# A nanobody against an anti-sigma factor antagonist

A single histidine sits on a helix of our target, in a neighborhood of mixed charged and hydrophobic side chains. The target is an anti-sigma factor antagonist from Armatimonadota, or possibly one domain of it, and the binder is a nanobody.

Here is the target: MTLKTRKIDEVMIVGVPGPNLDISSSDAFKIAMAPILASDRKVVLDLGDVEFMDSSALGSFLTCLRQLNAAGGDMKLCRMRKTIRNLFELVRMHRVFEILDTADEAAASFR

And here is the starting nanobody: QVQLVESGGGLVQPGRSLRLSCAASGYDVDDYAKAWYRQAPGKQRELVASILVLGKTNYADSVKGRFTISRDNGKNTVYLQMNSLKPEDTAVYYCNVRLRNYWGQGTQVTVSS

Predicted structure:
Amino acid sequence: MTLKTRKIDEVMIVGVPGPNLDISSSDAFKIAMAPILASDRKVVLDLGDVEFMDSSALGSFLTCLRQLNAAGGDMKLCRMRKTIRNLFELVRMHRVFEILDTADEAAASFR
Amino acid sequence: QVQLVESGGGLVQPGRSLRLSCAASGYDVDDYAKAWYRQAPGKQRELVASILVLGKTNYADSVKGRFTISRDNGKNTVYLQMNSLKPEDTAVYYCNVRLRNYWGQGTQVTVSS
């Protein structure tokens, strides 16, 4: 899995490839995220291309957040499609992540 | 039905303080992050501060150290304490329920001599 990365100021913006992030791809996602989590403390996942997620994908996001928090960093989400937003609300994941409309807004929320 | 009512705006001199309030009512509003936005004439609306359900806060660089977002124990009212106000803070301030995108009507803050 190839993640499209760019920086806005000191914030790493990570484009998650779609359309599906599920059990078939969640291990590849975690492997691709590992070097980013090792090198950056301020991370934004851009979910604009993601149309479907399952419980394995949600678990992967929590794992990444916990790892960043342990290093004094944070992970925020942006460009979430309505279907994914509904899933997050259903399982109350919206209580855990800051979710913003755009990558620029998410990067600004870090300072 | 969700309602957000901002109050506490006004005209103040530079260096003074104001406290904005946003009273939120309606089903399930306390289960979402809340935010303050502002819009000056001729500018785009910008995020000022946010507070997550679990209490984590975030601030725009332009207000960090001067503004504080908080909420009451019932989580129905969100506050923005604005200290050391500058003319650049002049705007209409809006309360927002994140994700569901409910907005208040706004309250005017004017900072001038």

Residues are numbered sequentially along each chain, without an antibody numbering scheme. Every structure and every effect you will meet came from computation, and none from experiment.

## Across the binder's loops

We begin with Y32S, in the binder's CDR1. The starting design had no reliable pose, so the tyrosine had no known partners. In the presence of Y32S, predicted binding appeared diminished. The model could not place this variant either.

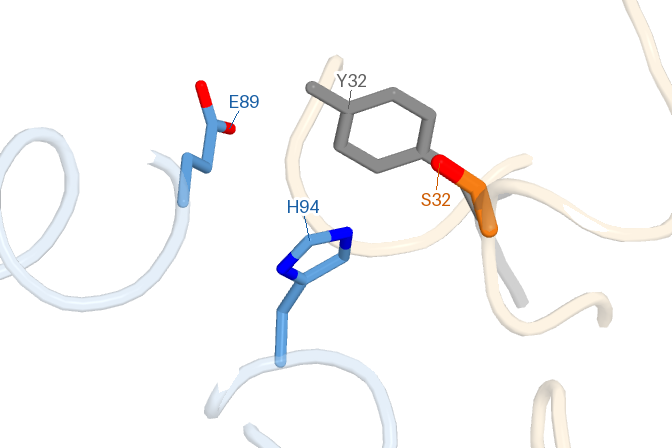
Y32S near the target's E89 and H94, with the old side chain gray, the new one orange and target residues blue. Only one of the repeated predictions is pictured each time, with dashes for its possible hydrogen bonds; the text goes by what most predictions agree on, which may be fewer bonds.

K56D reversed the charge of a CDR2 lysine, its contacts likewise unknown. In this variant, the binder's computed hold was weaker, and the pose remained uncertain.

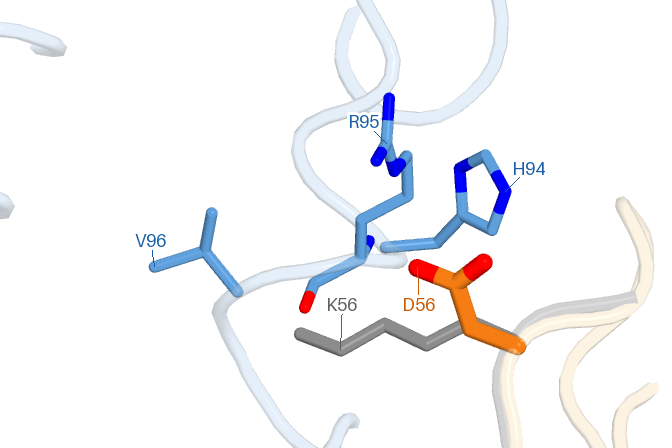
K56D near the target's H94, R95 and V96, with the old binder laid onto the new pose.

Y32D put an acid in place of that unplaced CDR1 tyrosine. What it produced was weaker predicted binding, with no trustworthy contacts to tell us why.

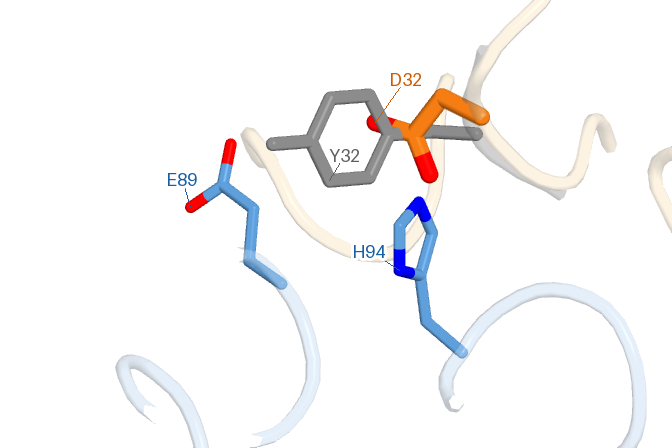
Y32D near the target's E89 and H94.

S50Y swapped a small CDR2 serine, with no assignable partners, for an aromatic ring. With the ring present, modelled binding appeared diminished, and no clear pose emerged.

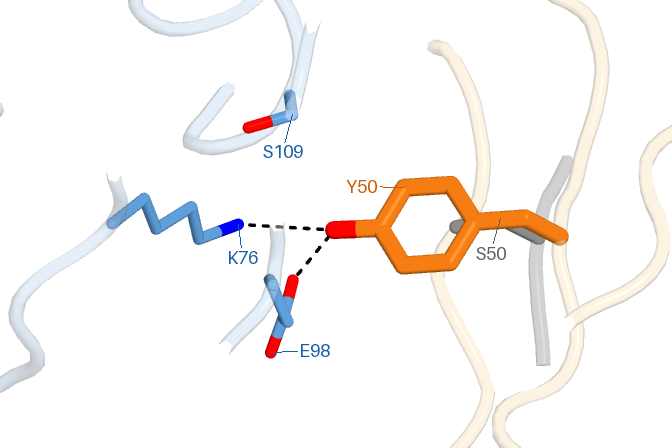
S50Y near the target's K76, E98 and S109.

L99Q made a CDR3 leucine polar, again with no contacts to go on. The variant's predicted hold was weaker and its position unresolved, so the starting sequence stayed the best design so far.

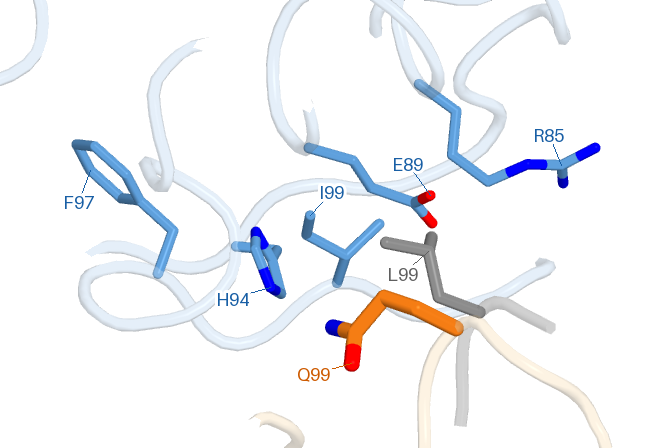
L99Q near the target's R85, E89, H94, F97 and I99.

## The CDR2 loop

L54V shortened a CDR2 leucine that had no defined partners. What this produced was tighter predicted binding, and the mutation was carried forward. There was now a credible pose, with the valine just grazing the target's R95 and V96. A shorter side chain may have let the loop settle, though such light contact hardly explains the gain.

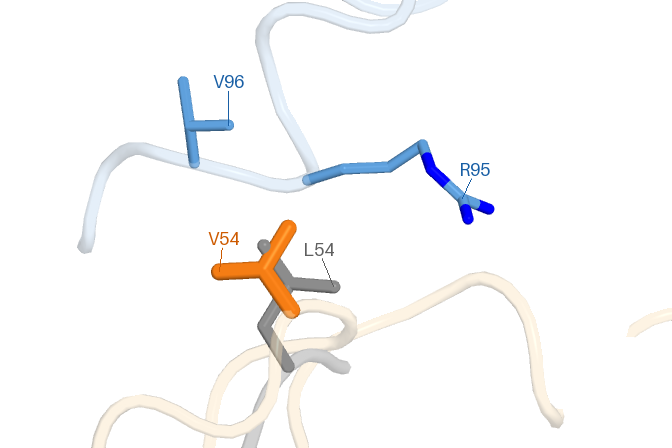
L54V beside the target's R95 and V96.

K56D was then tried on this new background, where the binder's lysine formed a salt bridge with D74, on a target strand. In its presence, predicted binding appeared greatly diminished. The pose was no longer reliable, plausibly because an attraction had become a repulsion between acids.

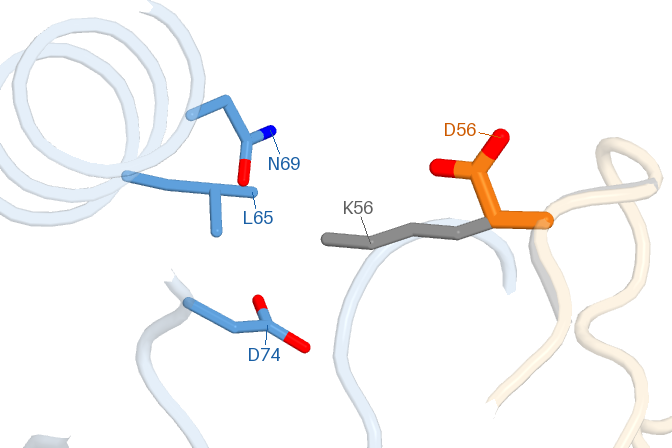
K56D near the target's L65, N69 and D74, with the variant laid onto the earlier design's pose.

## Around the target's E89

R100I replaced a CDR3 arginine that made a salt bridge with the target's helical E89. In this variant, the computed hold was stronger, and it became the best design so far. The isoleucine only brushed the target's R85, while the binder's Y37 lost its hydrogen bond and packing with the target's E105. These contacts don't account for the improvement, but they suggest that the salt bridge was dispensable.

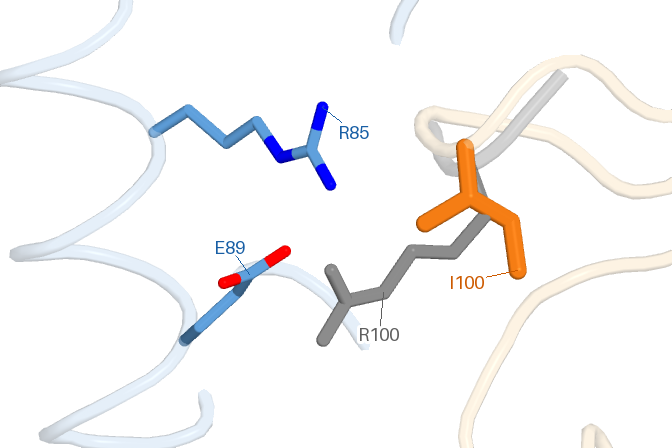
R100I beside the target's R85 and E89.

Y32F removed just a hydroxyl from CDR1. The tyrosine had hydrogen-bonded to the target's E89 and rested against both E89 and H94, our histidine. The result was much weaker predicted binding. No dependable pose remained, although phenylalanine keeps the ring, so the hydroxyl's bond to the glutamate probably mattered a great deal.

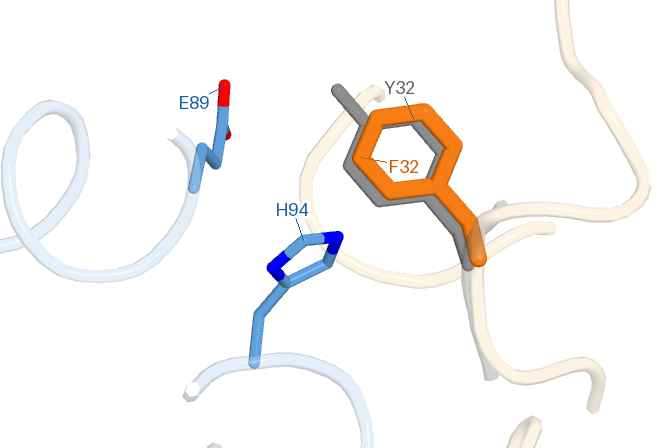
Y32F beside the target's E89 and H94.

L99I moved a branch point in CDR3. The leucine had lain against the target's R85, E89, H94 and I99, with a backbone hydrogen bond to R85. With isoleucine there, modelled binding appeared diminished. Packing against R85 and H94 survived, but the rest was lost. Since glutamine had also fared worse, albeit without a pose, this spot seems to want both leucine's hydrophobicity and its shape.

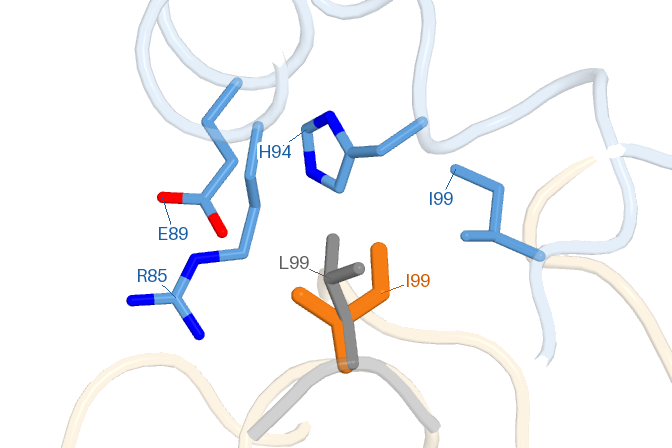
L99I among the target's R85, E89, H94 and I99.

## Along the target from R92 to L100

A33N gave a polar side chain to a CDR1 alanine that had no lasting contact with the target. In the A33N variant, the predicted hold was stronger, and it joined L54V and R100I in the best design so far. The asparagine hydrogen-bonded to the backbone of the target's H94 and F97 and leaned on R95. Its small amide seems well suited to exposed backbone, apparently enough to outweigh losses elsewhere: the binder's L52 left the target's V96 and F97, and the binder's D61 left the target's R111.

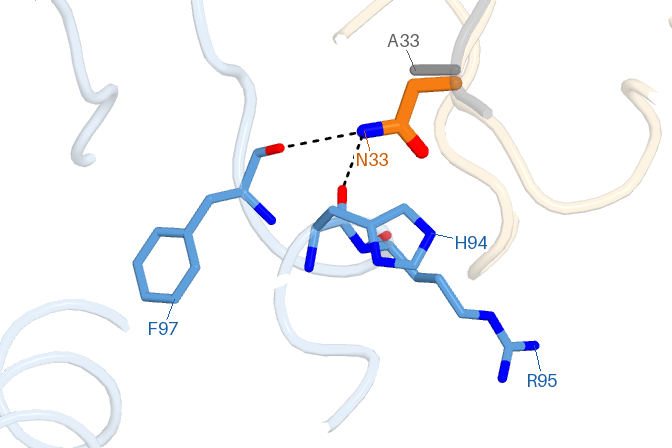
A33N beside the target's H94, R95 and F97.

N33W then exchanged that asparagine, with its backbone bonds and its packing on R95, for tryptophan. What this produced was far weaker computed binding. The binder could no longer be placed with confidence. The bulky ring presumably did not fit so close to the target's backbone and could not reproduce the amide's bonds.

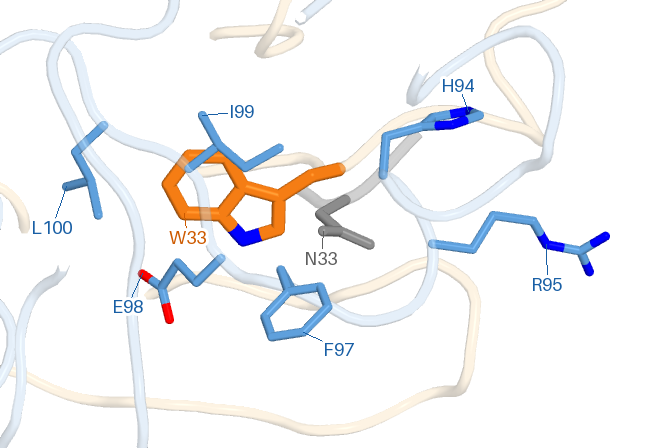
N33W near the target's H94, R95, F97, E98, I99 and L100.

R98G removed a CDR3 side chain that formed a salt bridge with the target's E98 and packed against the target's L100. In the presence of glycine, predicted binding appeared diminished. Position 98 lost steady contact, and the binder's D31 and N33 gave up some of their grip on the target's H94 and R95. Elsewhere the binder's R45 gained salt bridges to the target's D101 and E105, and the binder's L52 regained the target's V96. The binder had probably shifted, with the new contacts failing to repay the losses.

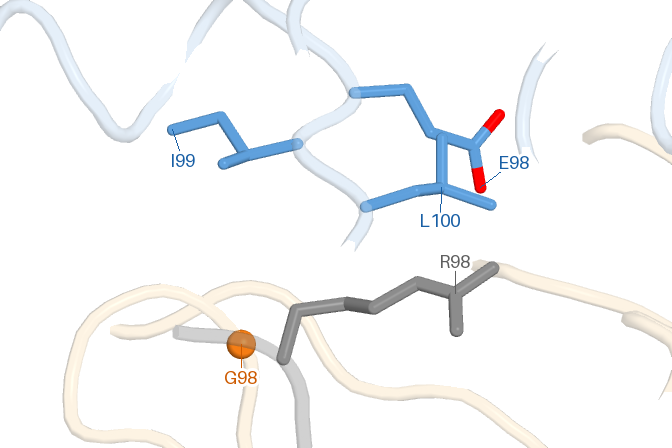
R98G beside the target's E98, I99 and L100.

D31L made a CDR1 acid hydrophobic. The aspartate had formed salt bridges with the target's R92 and R95, packed on R95, and hydrogen-bonded to H94 through both backbone and side chain. In this variant, the modelled hold was much weaker, and the pose became uncertain. Leucine is similar in shape but uncharged, so the likely cause was the loss of the carboxylate that paired with those arginines.

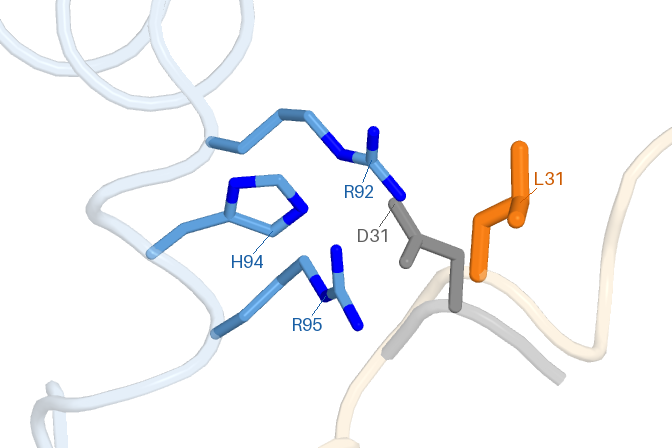
D31L among the target's R92, H94 and R95.

## The E89 side of the site

Y32R offered a positive charge in place of the tyrosine that hydrogen-bonded to the target's E89 and packed against E89 and H94. What it produced was weaker predicted binding. The arginine did make a salt bridge with E89, but the tyrosine's packing was gone, and the binder's N33 came off the target's R95. Serine, aspartate, phenylalanine and arginine had all fallen short here, which suggests a need for ring and hydroxyl together.

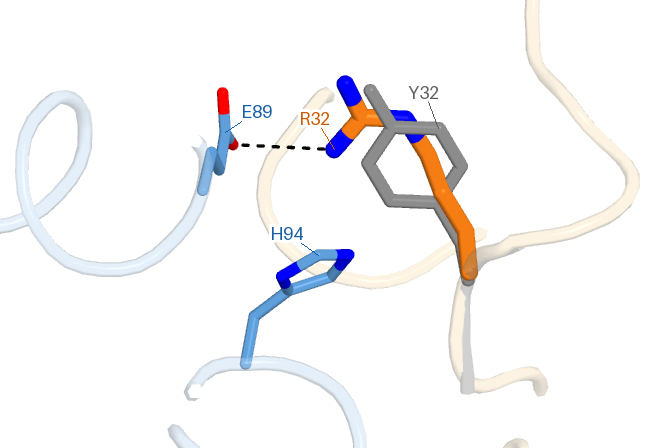
Y32R beside the target's E89 and H94.

I100K returned a positive charge to CDR3, where the isoleucine by now had no steady target contact. In the presence of lysine, predicted binding appeared essentially unaffected, and isoleucine was kept. The lysine formed a salt bridge with the target's E89, as the original arginine had. Such a bridge may gain little more than it costs to pull the charges out of water.

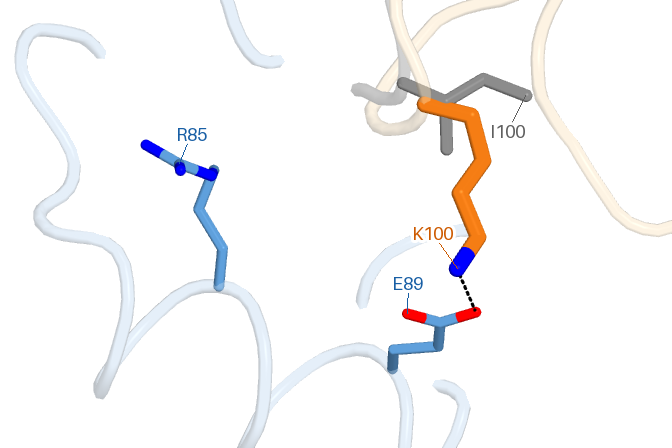
I100K beside the target's R85 and E89.

## The whole interface

The best design overall carried A33N, L54V and R100I: QVQLVESGGGLVQPGRSLRLSCAASGYDVDDYNKAWYRQAPGKQRELVASILVVGKTNYADSVKGRFTISRDNGKNTVYLQMNSLKPEDTAVYYCNVRLINYWGQGTQVTVSS

Its predicted binding was far better than that of the starting nanobody, although the modelled interface was only moderately confident.

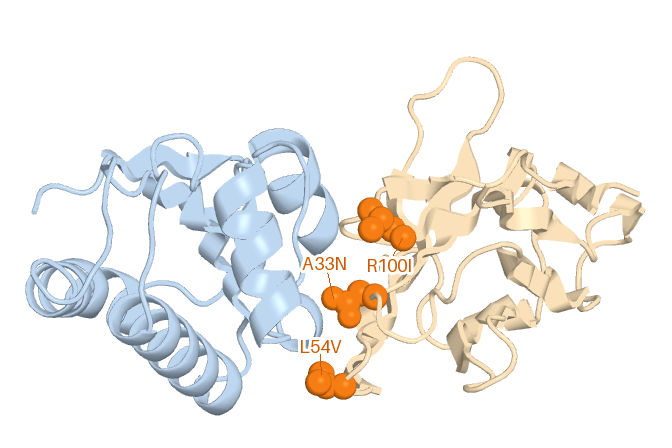
The final complex, with the target pale blue, the binder pale orange and the side chains that differ from the start as orange spheres.

So what does this target want? The predictions favor a polar CDR1 gathered around the target's H94. That means an acid at binder position 31 for R92 and R95, a tyrosine at 32 for E89 and H94, and a small amide at 33 for the backbone of H94 and F97.

On either side, they favor positive charges at binder positions 56 and 98, facing the target's D74 and E98. They also favor leucine at 99, against the target's R85, H94 and I99, and valine over leucine at 54. Position 100 was more forgiving, with isoleucine and lysine about equal.

The predictions argue against a hydrophobic residue at 31, losing the hydroxyl at 32, bulk at 33, an acid at 56 and glycine at 98. They also give little reason to chase salt bridges for their own sake, since new ones to the target's E89 brought no computed gain from either position 32 or position 100.